# Mutations in a minibinder directed at the CRM domain of CRS2-associated factor 1

The target was a CRM domain of chloroplastic CRS2-associated factor 1 from Arabidopsis thaliana. The site considered here spanned helices, strands and loops, and mixed hydrophobic with charged side chains.

Target sequence: EGLTRQEATNMRRKGRELMPICKLGKNGVYCDLVKNVKEAFEVCELVRIDCQGMKGSDFRKIGAKLKDLVPCVLVSFENEQILIWRGREWKSSLTTP

Starting binder sequence: PLSLYLRDEMQNQKNLSPKLQREAKELIKEYEREVKEQGAKDFNGALKIAKKIVRKFRRLEAQ

Predicted complex (target, then binder):
């Protein structure tokens, strides 16, 4: 199983304190976003993505496409921002040779 | 700023020994100094420094 109810609540609470550090631009170019998200997950468990350039878009569809490109768990979407978690089974390249 | 992300990753874990807590504080100060000194204005620059810091922390955890 992915997220428990308590885990999701805790992550939403933590995530509200985070500023977005990745951005999906108005053209919807995912390659730079995927690269930035993978790099960000090396230093933090939760990442907030600013999708303001995609205003009016279906953020569930954006989240689904992102999950296809980088292993992550969608935690919430609000205010045109997506909060993602790197996952329970994620392995860092920083700690392995 | 990434400093809040680093604090969450390194300092807010419940199981840190007092030694690791001190090391985490020093590493966060090192991150902040390097960002200021190098003028890391964009995400990629700050992230390169943050990765170095996290790598150091992970090696200390492994000891």
């Amino acid at each position: 199983e992915g997220l428990t109810r308590q885990e999701a609540t805790n992550m939403r609470r933590k995530g509200r304190e985070l500023m977005p550090i990745c951005k999906l631009g108005k053209n919807g170019v995912y390659c730079d976003l995927v690269k930035n998200v993978k790099e960000a997950f090396e230093v933090c468990e939760l990442v907030r993505i600013d999708c303001q350039g995609m205003k009016g878009s279906d953020f569930r569809k954006i989240g689904a496409k992102l999950k296809d490109l980088v292993p992550c768990v969608l935690v919430s979407f609000e205010n045109e921002q997506i909060l993602i978690w790197r996952g329970r089974e994620w392995k860092s390249s920083l700690t392995t040779p | 700023p990434l400093s809040l992300y680093l604090r969450d990753e390194m300092q807010n874990q419940k199981n840190l020994s007092p030694k690791l807590q001190r090391e985490a504080k020093e590493l966060i100060k090192e991150y902040e100094r390097e960002v200021k000194e190098q003028g890391a204005k964009d995400f990629n620059g700050a992230l390169k420094i943050a990765k170095k810091i996290v790598r150091k922390f992970r090696r200390l955890e492994a000891q």

The starting minibinder had 63 residues and could not be placed reliably on the target. Each candidate was made by mutating the working design, the best binder up to that point, and was compared with it. All structures and binding effects were computed, and would need to be confirmed by experiment.

## Tyrosine 5 to tryptophan

Predicted affinity was essentially unchanged by this mutation in the binder's first helix. The larger aromatic ring left the binding mode unresolved, and the starting sequence remained the working design.

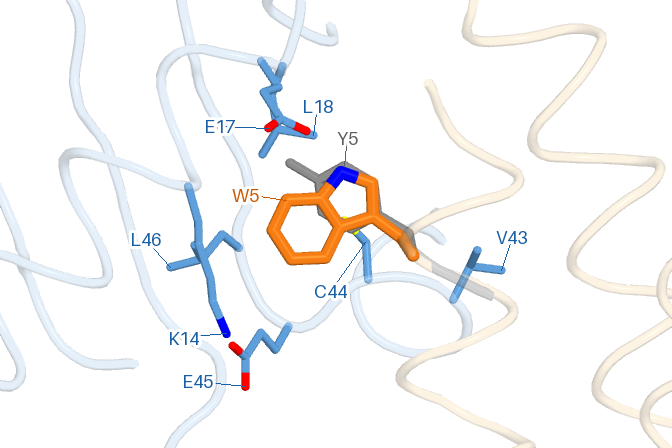
Tyrosine 5 (gray) to tryptophan (orange), with the old binder overlaid on the new pose and target residues including Lys14, Leu18 and Cys44 in blue. Only one of the repeated predictions is pictured each time, with dashes for its possible hydrogen bonds; the discussion ignores those that don't recur across predictions.

## Glutamate 9 to threonine and valine 54 to histidine

This pair lowered predicted affinity and was discarded. It removed a charge from the first helix and a hydrophobic side chain from the third, but no dependable contacts were available to explain the fall.

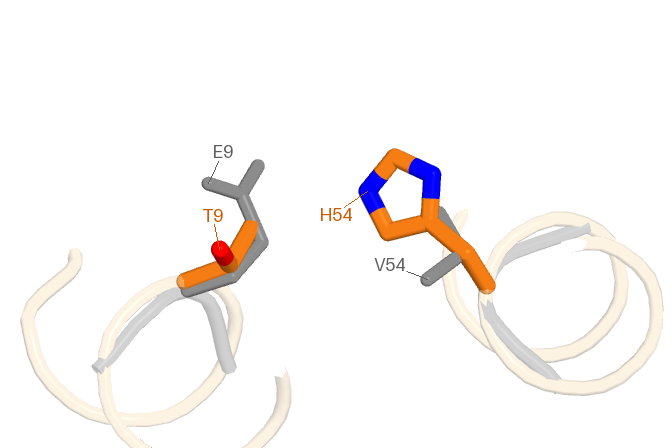
Glutamate 9 to threonine and valine 54 to histidine, overlaid, with no target residue near enough to draw.

## Proline 1 to asparagine, tyrosine 5 to phenylalanine and glutamate 9 to aspartate

Predicted affinity stayed about level. Changing the first residue, removing a hydroxyl and shortening an acidic side chain left the binder's placement uncertain, and none of the mutations was kept.

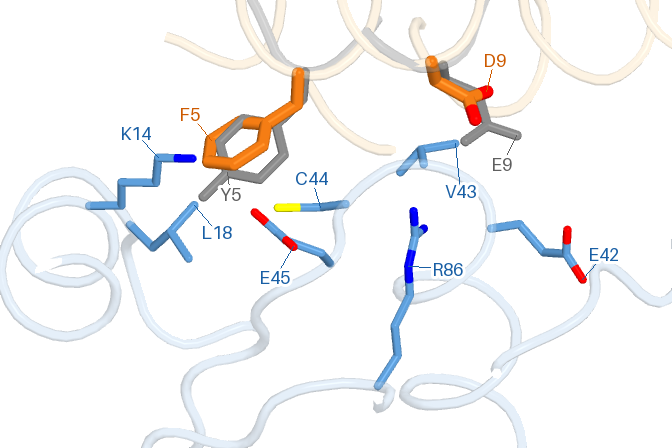
Tyrosine 5 to phenylalanine and glutamate 9 to aspartate, overlaid near target Leu18, Cys44 and Arg86.

## Leucine 4 to phenylalanine and tyrosine 5 to phenylalanine

With two phenylalanines in the first helix, predicted affinity rose, and this candidate became the working design. A defined complex emerged in which binder Phe5 lay against target Lys14, Leu18 and Cys44, whose nonpolar portions plausibly suited an aromatic ring. Binder Phe4 made no consistent contact, although an indirect contribution could not be excluded.

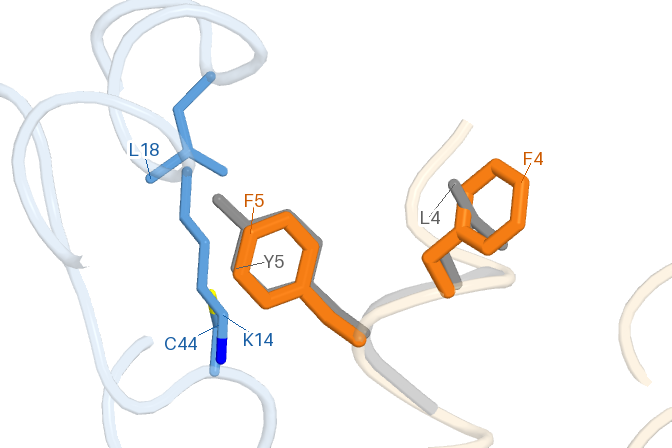
Leucine 4 and tyrosine 5 to phenylalanine, overlaid beside target Lys14, Leu18 and Cys44.

## Phenylalanine 5 to tyrosine, asparagine 12 to arginine and asparagine 44 to lysine

Predicted affinity fell, and the candidate was set aside. Previously, binder Phe5 had supplied packing and Asn44 a hydrogen bond to the backbone of target Ile21, while binder Asn12 had no regular partner. The mutant had no reliable placement, so the responsible change could not be identified.

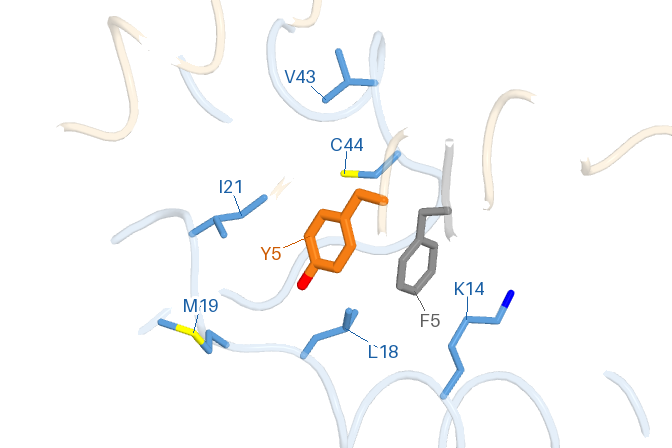
Phenylalanine 5 to tyrosine, near target Lys14, Leu18, Ile21 and Cys44.

## Phenylalanine 4 to glutamine, phenylalanine 5 to tyrosine and aspartate 8 to phenylalanine

Together these mutations raised predicted affinity, and all three were carried forward. Binder Gln4 formed hydrogen bonds to the backbone of target Glu17 and Met19 and rested against Leu18. Binder Tyr5 contacted target Leu18, Ile21 and Cys44 and hydrogen-bonded to the backbone of Met19 and Arg48. Whereas binder Asp8 had been close to the similarly charged target Glu45, Phe8 nestled against target Lys14, Leu18, Cys44 and Leu46.

The binder also shifted. Its Phe43 left target Leu18 and Met19 and its Asn44 lost the backbone bond, while its Pro1, Leu6 and Glu9 reached target Ile21, Val43 and Cys44, respectively. New hydrogen bonds, hydrophobic burial and relief of repulsion may all have contributed.

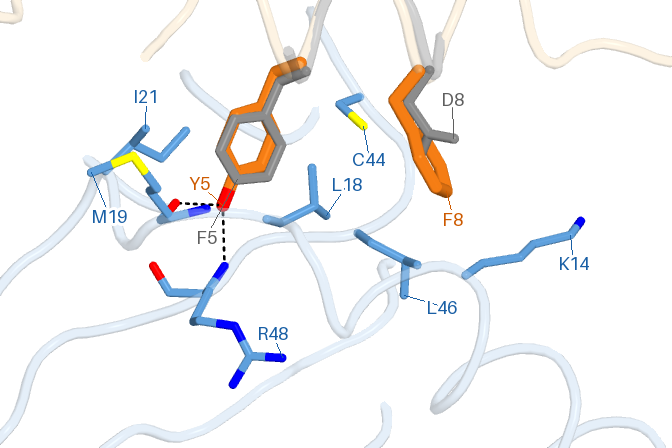
Phenylalanine 5 to tyrosine and aspartate 8 to phenylalanine, overlaid among target Lys14, Leu18, Met19, Cys44 and Arg48.

## Glutamate 9 to phenylalanine and asparagine 12 to arginine

A fall in predicted affinity followed, leaving the working design unchanged. Binder Glu9 had touched target Cys44, hydrogen-bonded to the Glu45 backbone and formed a salt bridge with Arg86; phenylalanine merely lay against Glu45. Binder Phe8 also lost some packing. In the binder's loop, Arg12 reached target Leu3 and paired with Glu45, but apparently could not offset these losses.

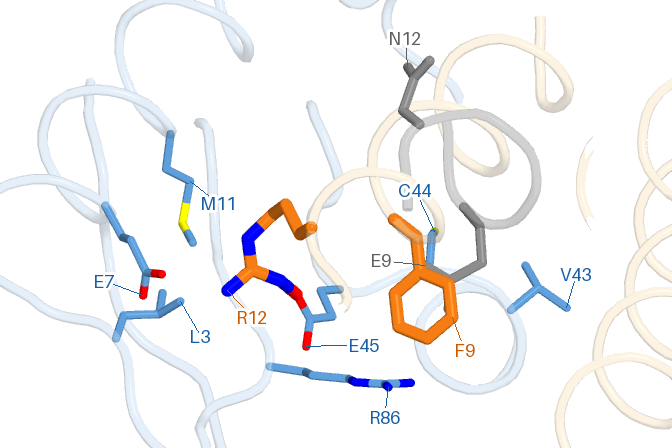
Glutamate 9 to phenylalanine and asparagine 12 to arginine, with target Leu3, Cys44, Glu45 and Arg86.

## Glutamine 4 to methionine and tyrosine 5 to phenylalanine

Predicted affinity fell sharply, and the pair was rejected. Neither new side chain could reproduce the hydrogen bonds to the target backbone, which may explain why the binder no longer adopted a clear orientation.

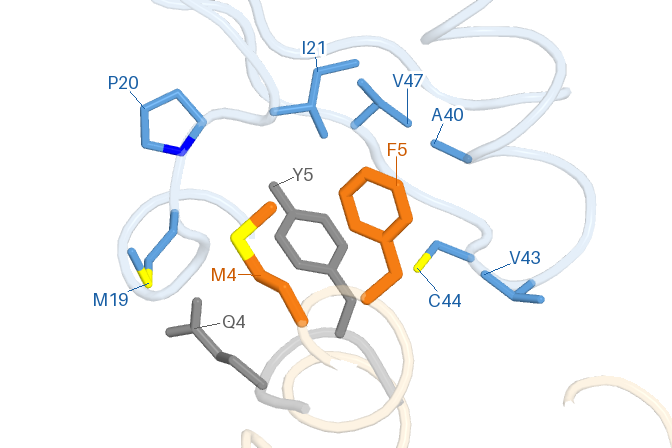
Glutamine 4 to methionine and tyrosine 5 to phenylalanine, near target Met19, Ile21 and Cys44.

## Glutamine 4 to phenylalanine, phenylalanine 8 to isoleucine and glutamate 9 to phenylalanine

This candidate showed a large fall in predicted affinity and was dropped. It gave up the backbone bonds of binder Gln4 and Glu9, the salt bridge to target Arg86 and the ring at binder position 8. The complex became uncertain, suggesting that hydrophobic bulk was a poor substitute for those interactions.

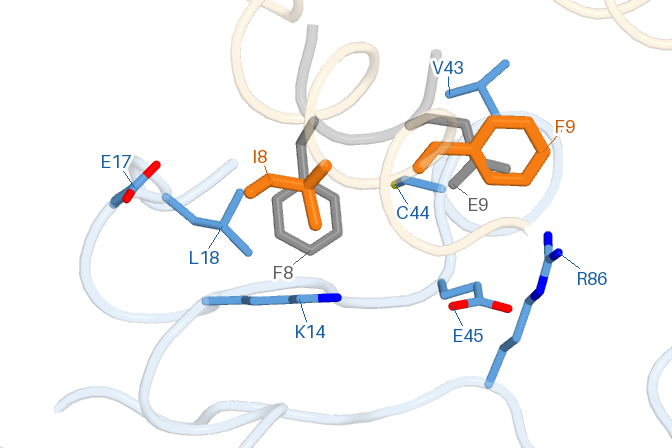
Phenylalanine 8 to isoleucine and glutamate 9 to phenylalanine, near target Lys14, Leu18, Glu45 and Arg86.

## Glutamine 4 to phenylalanine and tyrosine 5 to phenylalanine

Restoring both phenylalanines greatly lowered predicted affinity, so neither was retained. The side chains that had bonded to the target backbone were gone, as was any dependable placement. The same pair had improved the starting sequence, but here it accompanied binder Phe8 and faced a better working design.

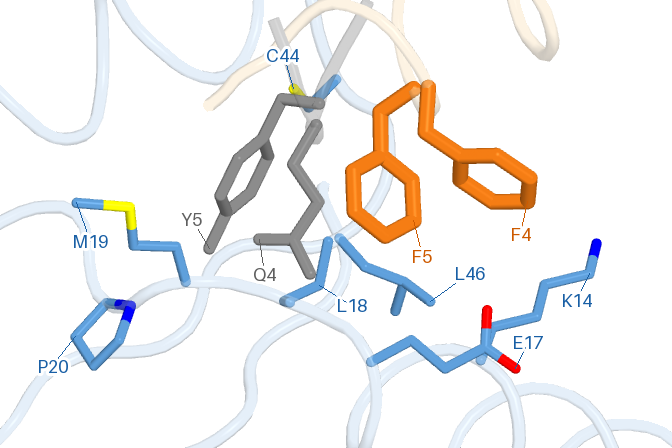
Glutamine 4 and tyrosine 5 to phenylalanine, beside target Glu17, Leu18 and Met19.

## Proline 1 to leucine and leucine 47 to tyrosine

Predicted affinity declined, and the working design stood. Binder Leu1 contacted target Met19, where proline had touched Ile21. In the third helix, Leu47 had lain against target Glu39 and Val43; tyrosine instead met Asn36, Glu39 and Ala40 and bonded to the Asn36 backbone. Binder Leu6 and Ala50 also lost target Val43, and reduced coverage of this valine may have outweighed the new bond.

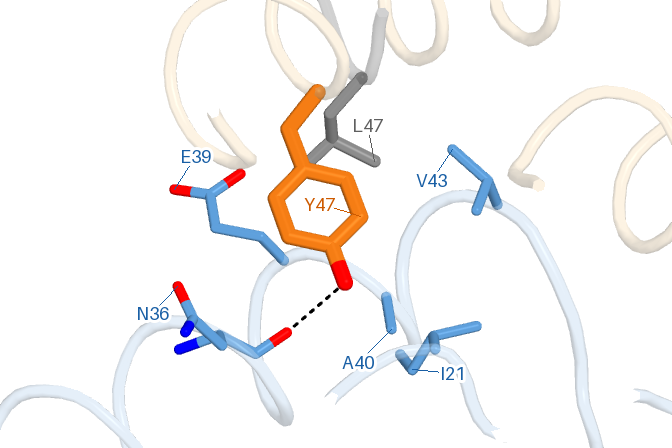
Leucine 47 to tyrosine, with target Asn36, Glu39, Ala40 and Val43.

## Phenylalanine 43 to threonine and valine 54 to tyrosine

These third-helix mutations caused a steep fall in predicted affinity and were discarded. Binder Phe43 had contacted target Ile21 and Asn36, and binder Val54 had contacted target Val43. Shrinking one side chain while enlarging the other possibly spoiled the fit, but the resulting complex was too uncertain to show how.

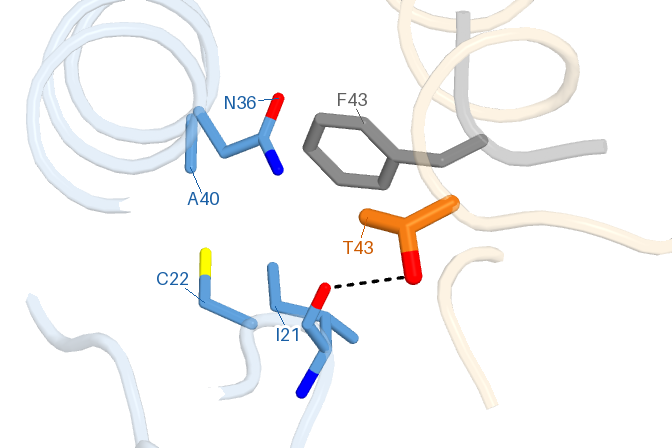
Phenylalanine 43 to threonine, near target Ile21, Cys22, Asn36 and Ala40.

## Tyrosine 5 to phenylalanine

On its own, this mutation sharply lowered predicted affinity, and tyrosine was retained. Removing only the hydroxyl cost the binder its defined placement. The hydrogen bonds to the backbone of target Met19 and Arg48 therefore appeared central to this binding mode, although phenylalanine had served in the earlier one.

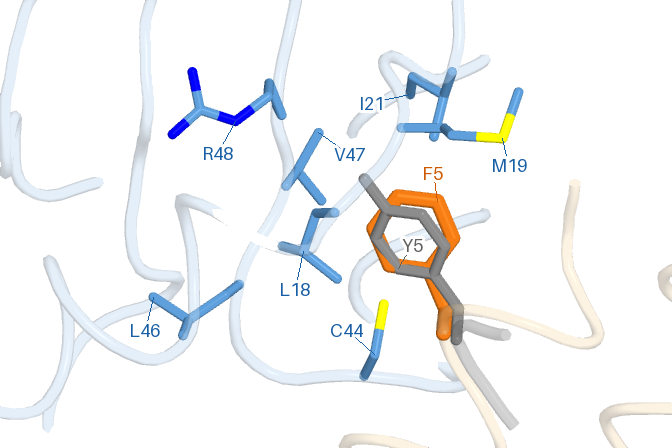
Tyrosine 5 to phenylalanine, among target Leu18, Met19, Ile21 and Arg48.

## Asparagine 12 to arginine, leucine 47 to methionine and lysine 48 to arginine

Predicted affinity rose, making this candidate the working design. Unlike asparagine, binder Arg12 engaged target Glu45 through packing and a salt bridge, though it also approached the positive Arg86. Binder Met47 added target Ala40 to the existing contacts with Glu39 and Val43, while binder position 48 had no lasting contact before or after. Binder Leu6, Phe43 and Ala50 lost some packing. The salt bridge was a plausible contributor, but Arg12 was never tested alone and had appeared in two rejected candidates.

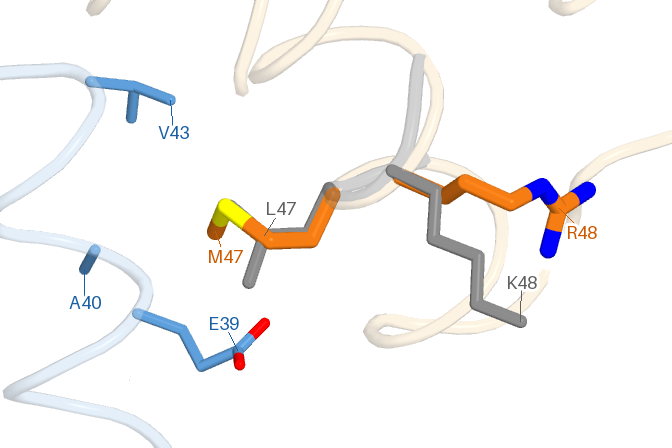
Leucine 47 to methionine and lysine 48 to arginine, with target Glu39, Ala40 and Val43.

## Tyrosine 5 to glutamine, tyrosine 31 to phenylalanine and asparagine 44 to glutamate

The combination lowered predicted affinity and was not kept. Binder Gln5 still touched target Leu18, Ile21 and Cys44, but bonded to the backbone of Leu46 instead of Met19 and Arg48. Binder Gln4 also lost its bond to target Met19. Since binder positions 31 and 44 had no consistent partners, position 5 was the likeliest cause.

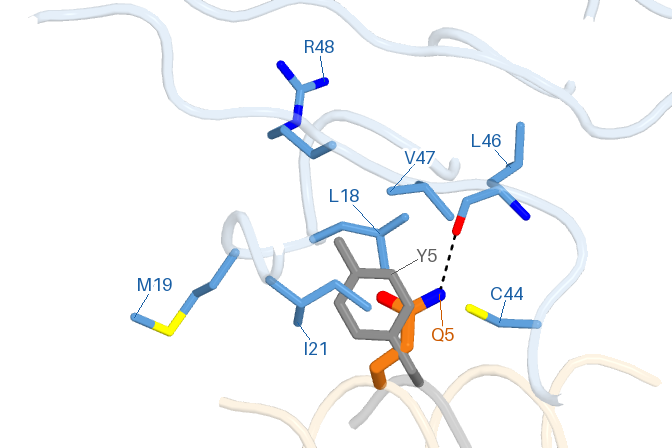
Tyrosine 5 to glutamine, beside target Met19, Leu46 and Arg48.

## Glutamine 4 to leucine and methionine 47 to leucine

Predicted affinity dropped steeply, and both mutations were rejected. No reliable complex remained. Leucine had already been tolerated at binder position 47, so the more probable cause was the loss of the bonds from binder Gln4 to the backbone of target Glu17 and Met19.

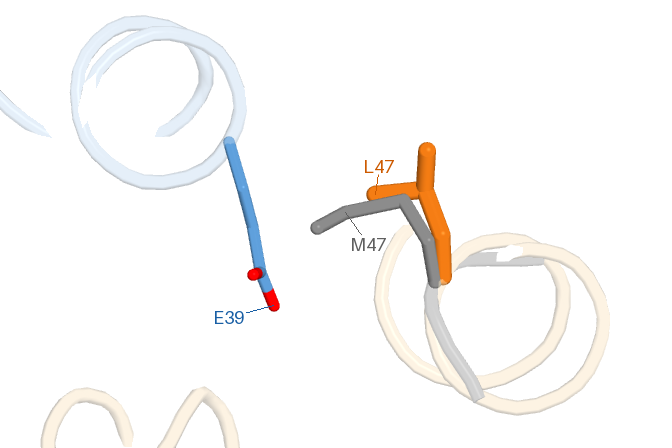
Methionine 47 to leucine, overlaid near target Glu39.

## Methionine 47 to isoleucine

A slight rise in predicted affinity brought this mutation into the working design. Binder Ile47 kept target Glu39 and Val43 but gave up Ala40. Binder Leu6 and Ala50 regained target Val43, and binder Lys51 settled against target Glu39, while binder Pro1 and Arg12 lost some packing. The shorter, branched side chain may have let its neighbours approach more closely.

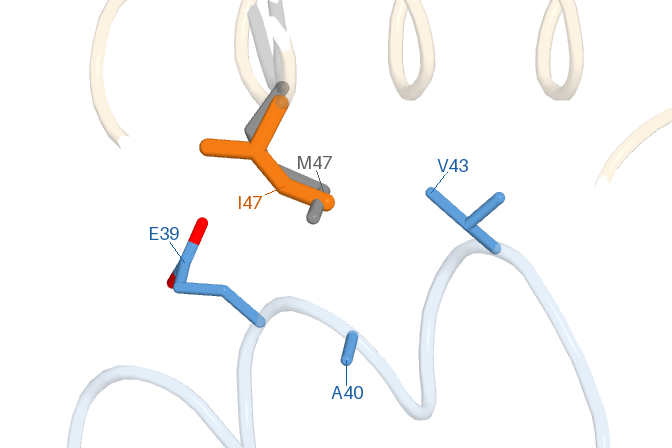
Methionine 47 to isoleucine, with target Glu39, Ala40 and Val43.

## Tyrosine 5 to glutamine, lysine 36 to arginine and asparagine 44 to lysine

Predicted affinity fell, so the working design was retained. Binder Gln5 again bonded to the backbone of target Leu46 in place of Met19 and Arg48, and binder Leu2, Leu6 and Phe8 lost contacts. Binder Arg36 and Lys44 found no regular partners, and Asn44 had only grazed target Asn36. The disturbance around position 5 probably outweighed gains such as a hydrogen bond from binder Gln13 to target Glu45.

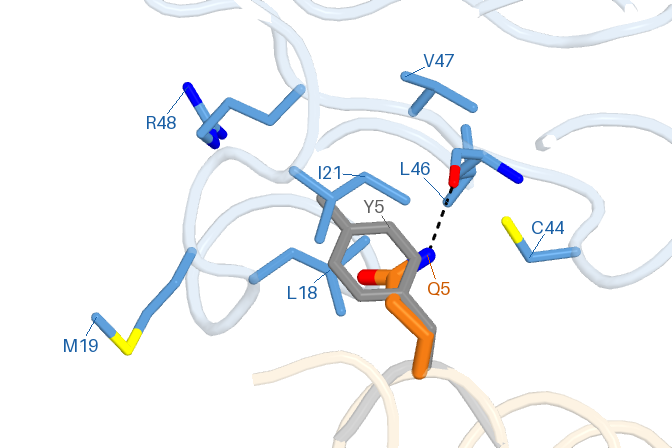
Tyrosine 5 to glutamine, among target Leu18, Ile21, Cys44 and Leu46.

## Tyrosine 5 to leucine

Leucine produced a large fall in predicted affinity and was rejected. It preserved packing against target Leu18, Ile21 and Cys44 but offered no hydrogen bond, and binder Gln4 lost its backbone bonds too. New third-helix contacts, including a bond from binder Arg58 to target Ser92, evidently did not compensate.

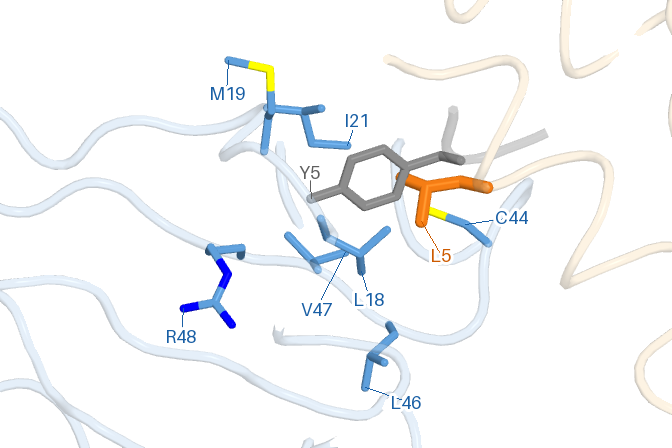
Tyrosine 5 to leucine, with target Leu18, Met19, Ile21 and Cys44.

## The accumulated mutations

The best design overall was the candidate that introduced methionine 47 to isoleucine. It differed from the start at Gln4, Phe8, Arg12, Ile47 and Arg48. Its predicted affinity was far higher, and its interface was modelled with moderate confidence.

Final binder sequence: PLSQYLRFEMQRQKNLSPKLQREAKELIKEYEREVKEQGAKDFNGAIRIAKKIVRKFRRLEAQ

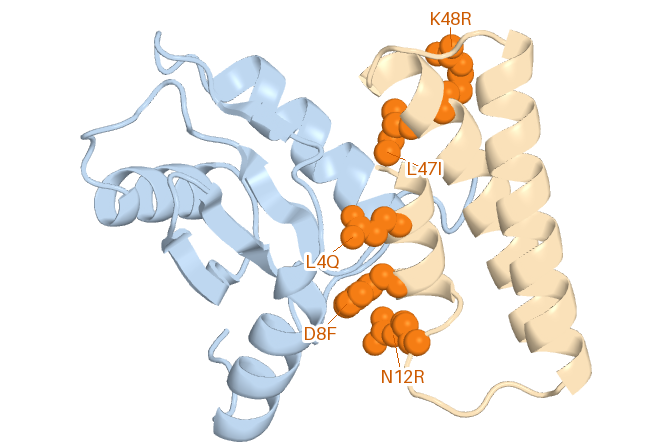
The final complex, with the target pale blue, the binder pale orange and side chains that differ from the start as orange spheres.

The predictions favored a first helix that combined hydrophobic packing with hydrogen bonds to the target backbone. The clearest evidence concerned binder Tyr5, whose ring met target Leu18, Met19, Ile21 and Cys44 while its hydroxyl provided a polar anchor. Combined mutations also supported glutamine at binder position 4 for backbone bonding, phenylalanine at 8 for the patch around target Leu18 and Leu46, and glutamate at 9 and arginine at 12 opposite target Arg86 and Glu45, respectively.

On the third helix, the predictions favored an aromatic Phe43 against target Cys22, Asn36 and Glu39, and compact nonpolar side chains at binder positions 47, 50 and 54 around target Val43. Binder Lys51 added a salt bridge to target Glu39, although it was never varied. Once this binding mode was established, the predictions disfavored purely hydrophobic replacements at binder position 5 and, on evidence from combined mutations only, hydrophobic residues at 4 or 9, glutamine at 5, threonine at 43 and bulky tyrosine at 47 or 54.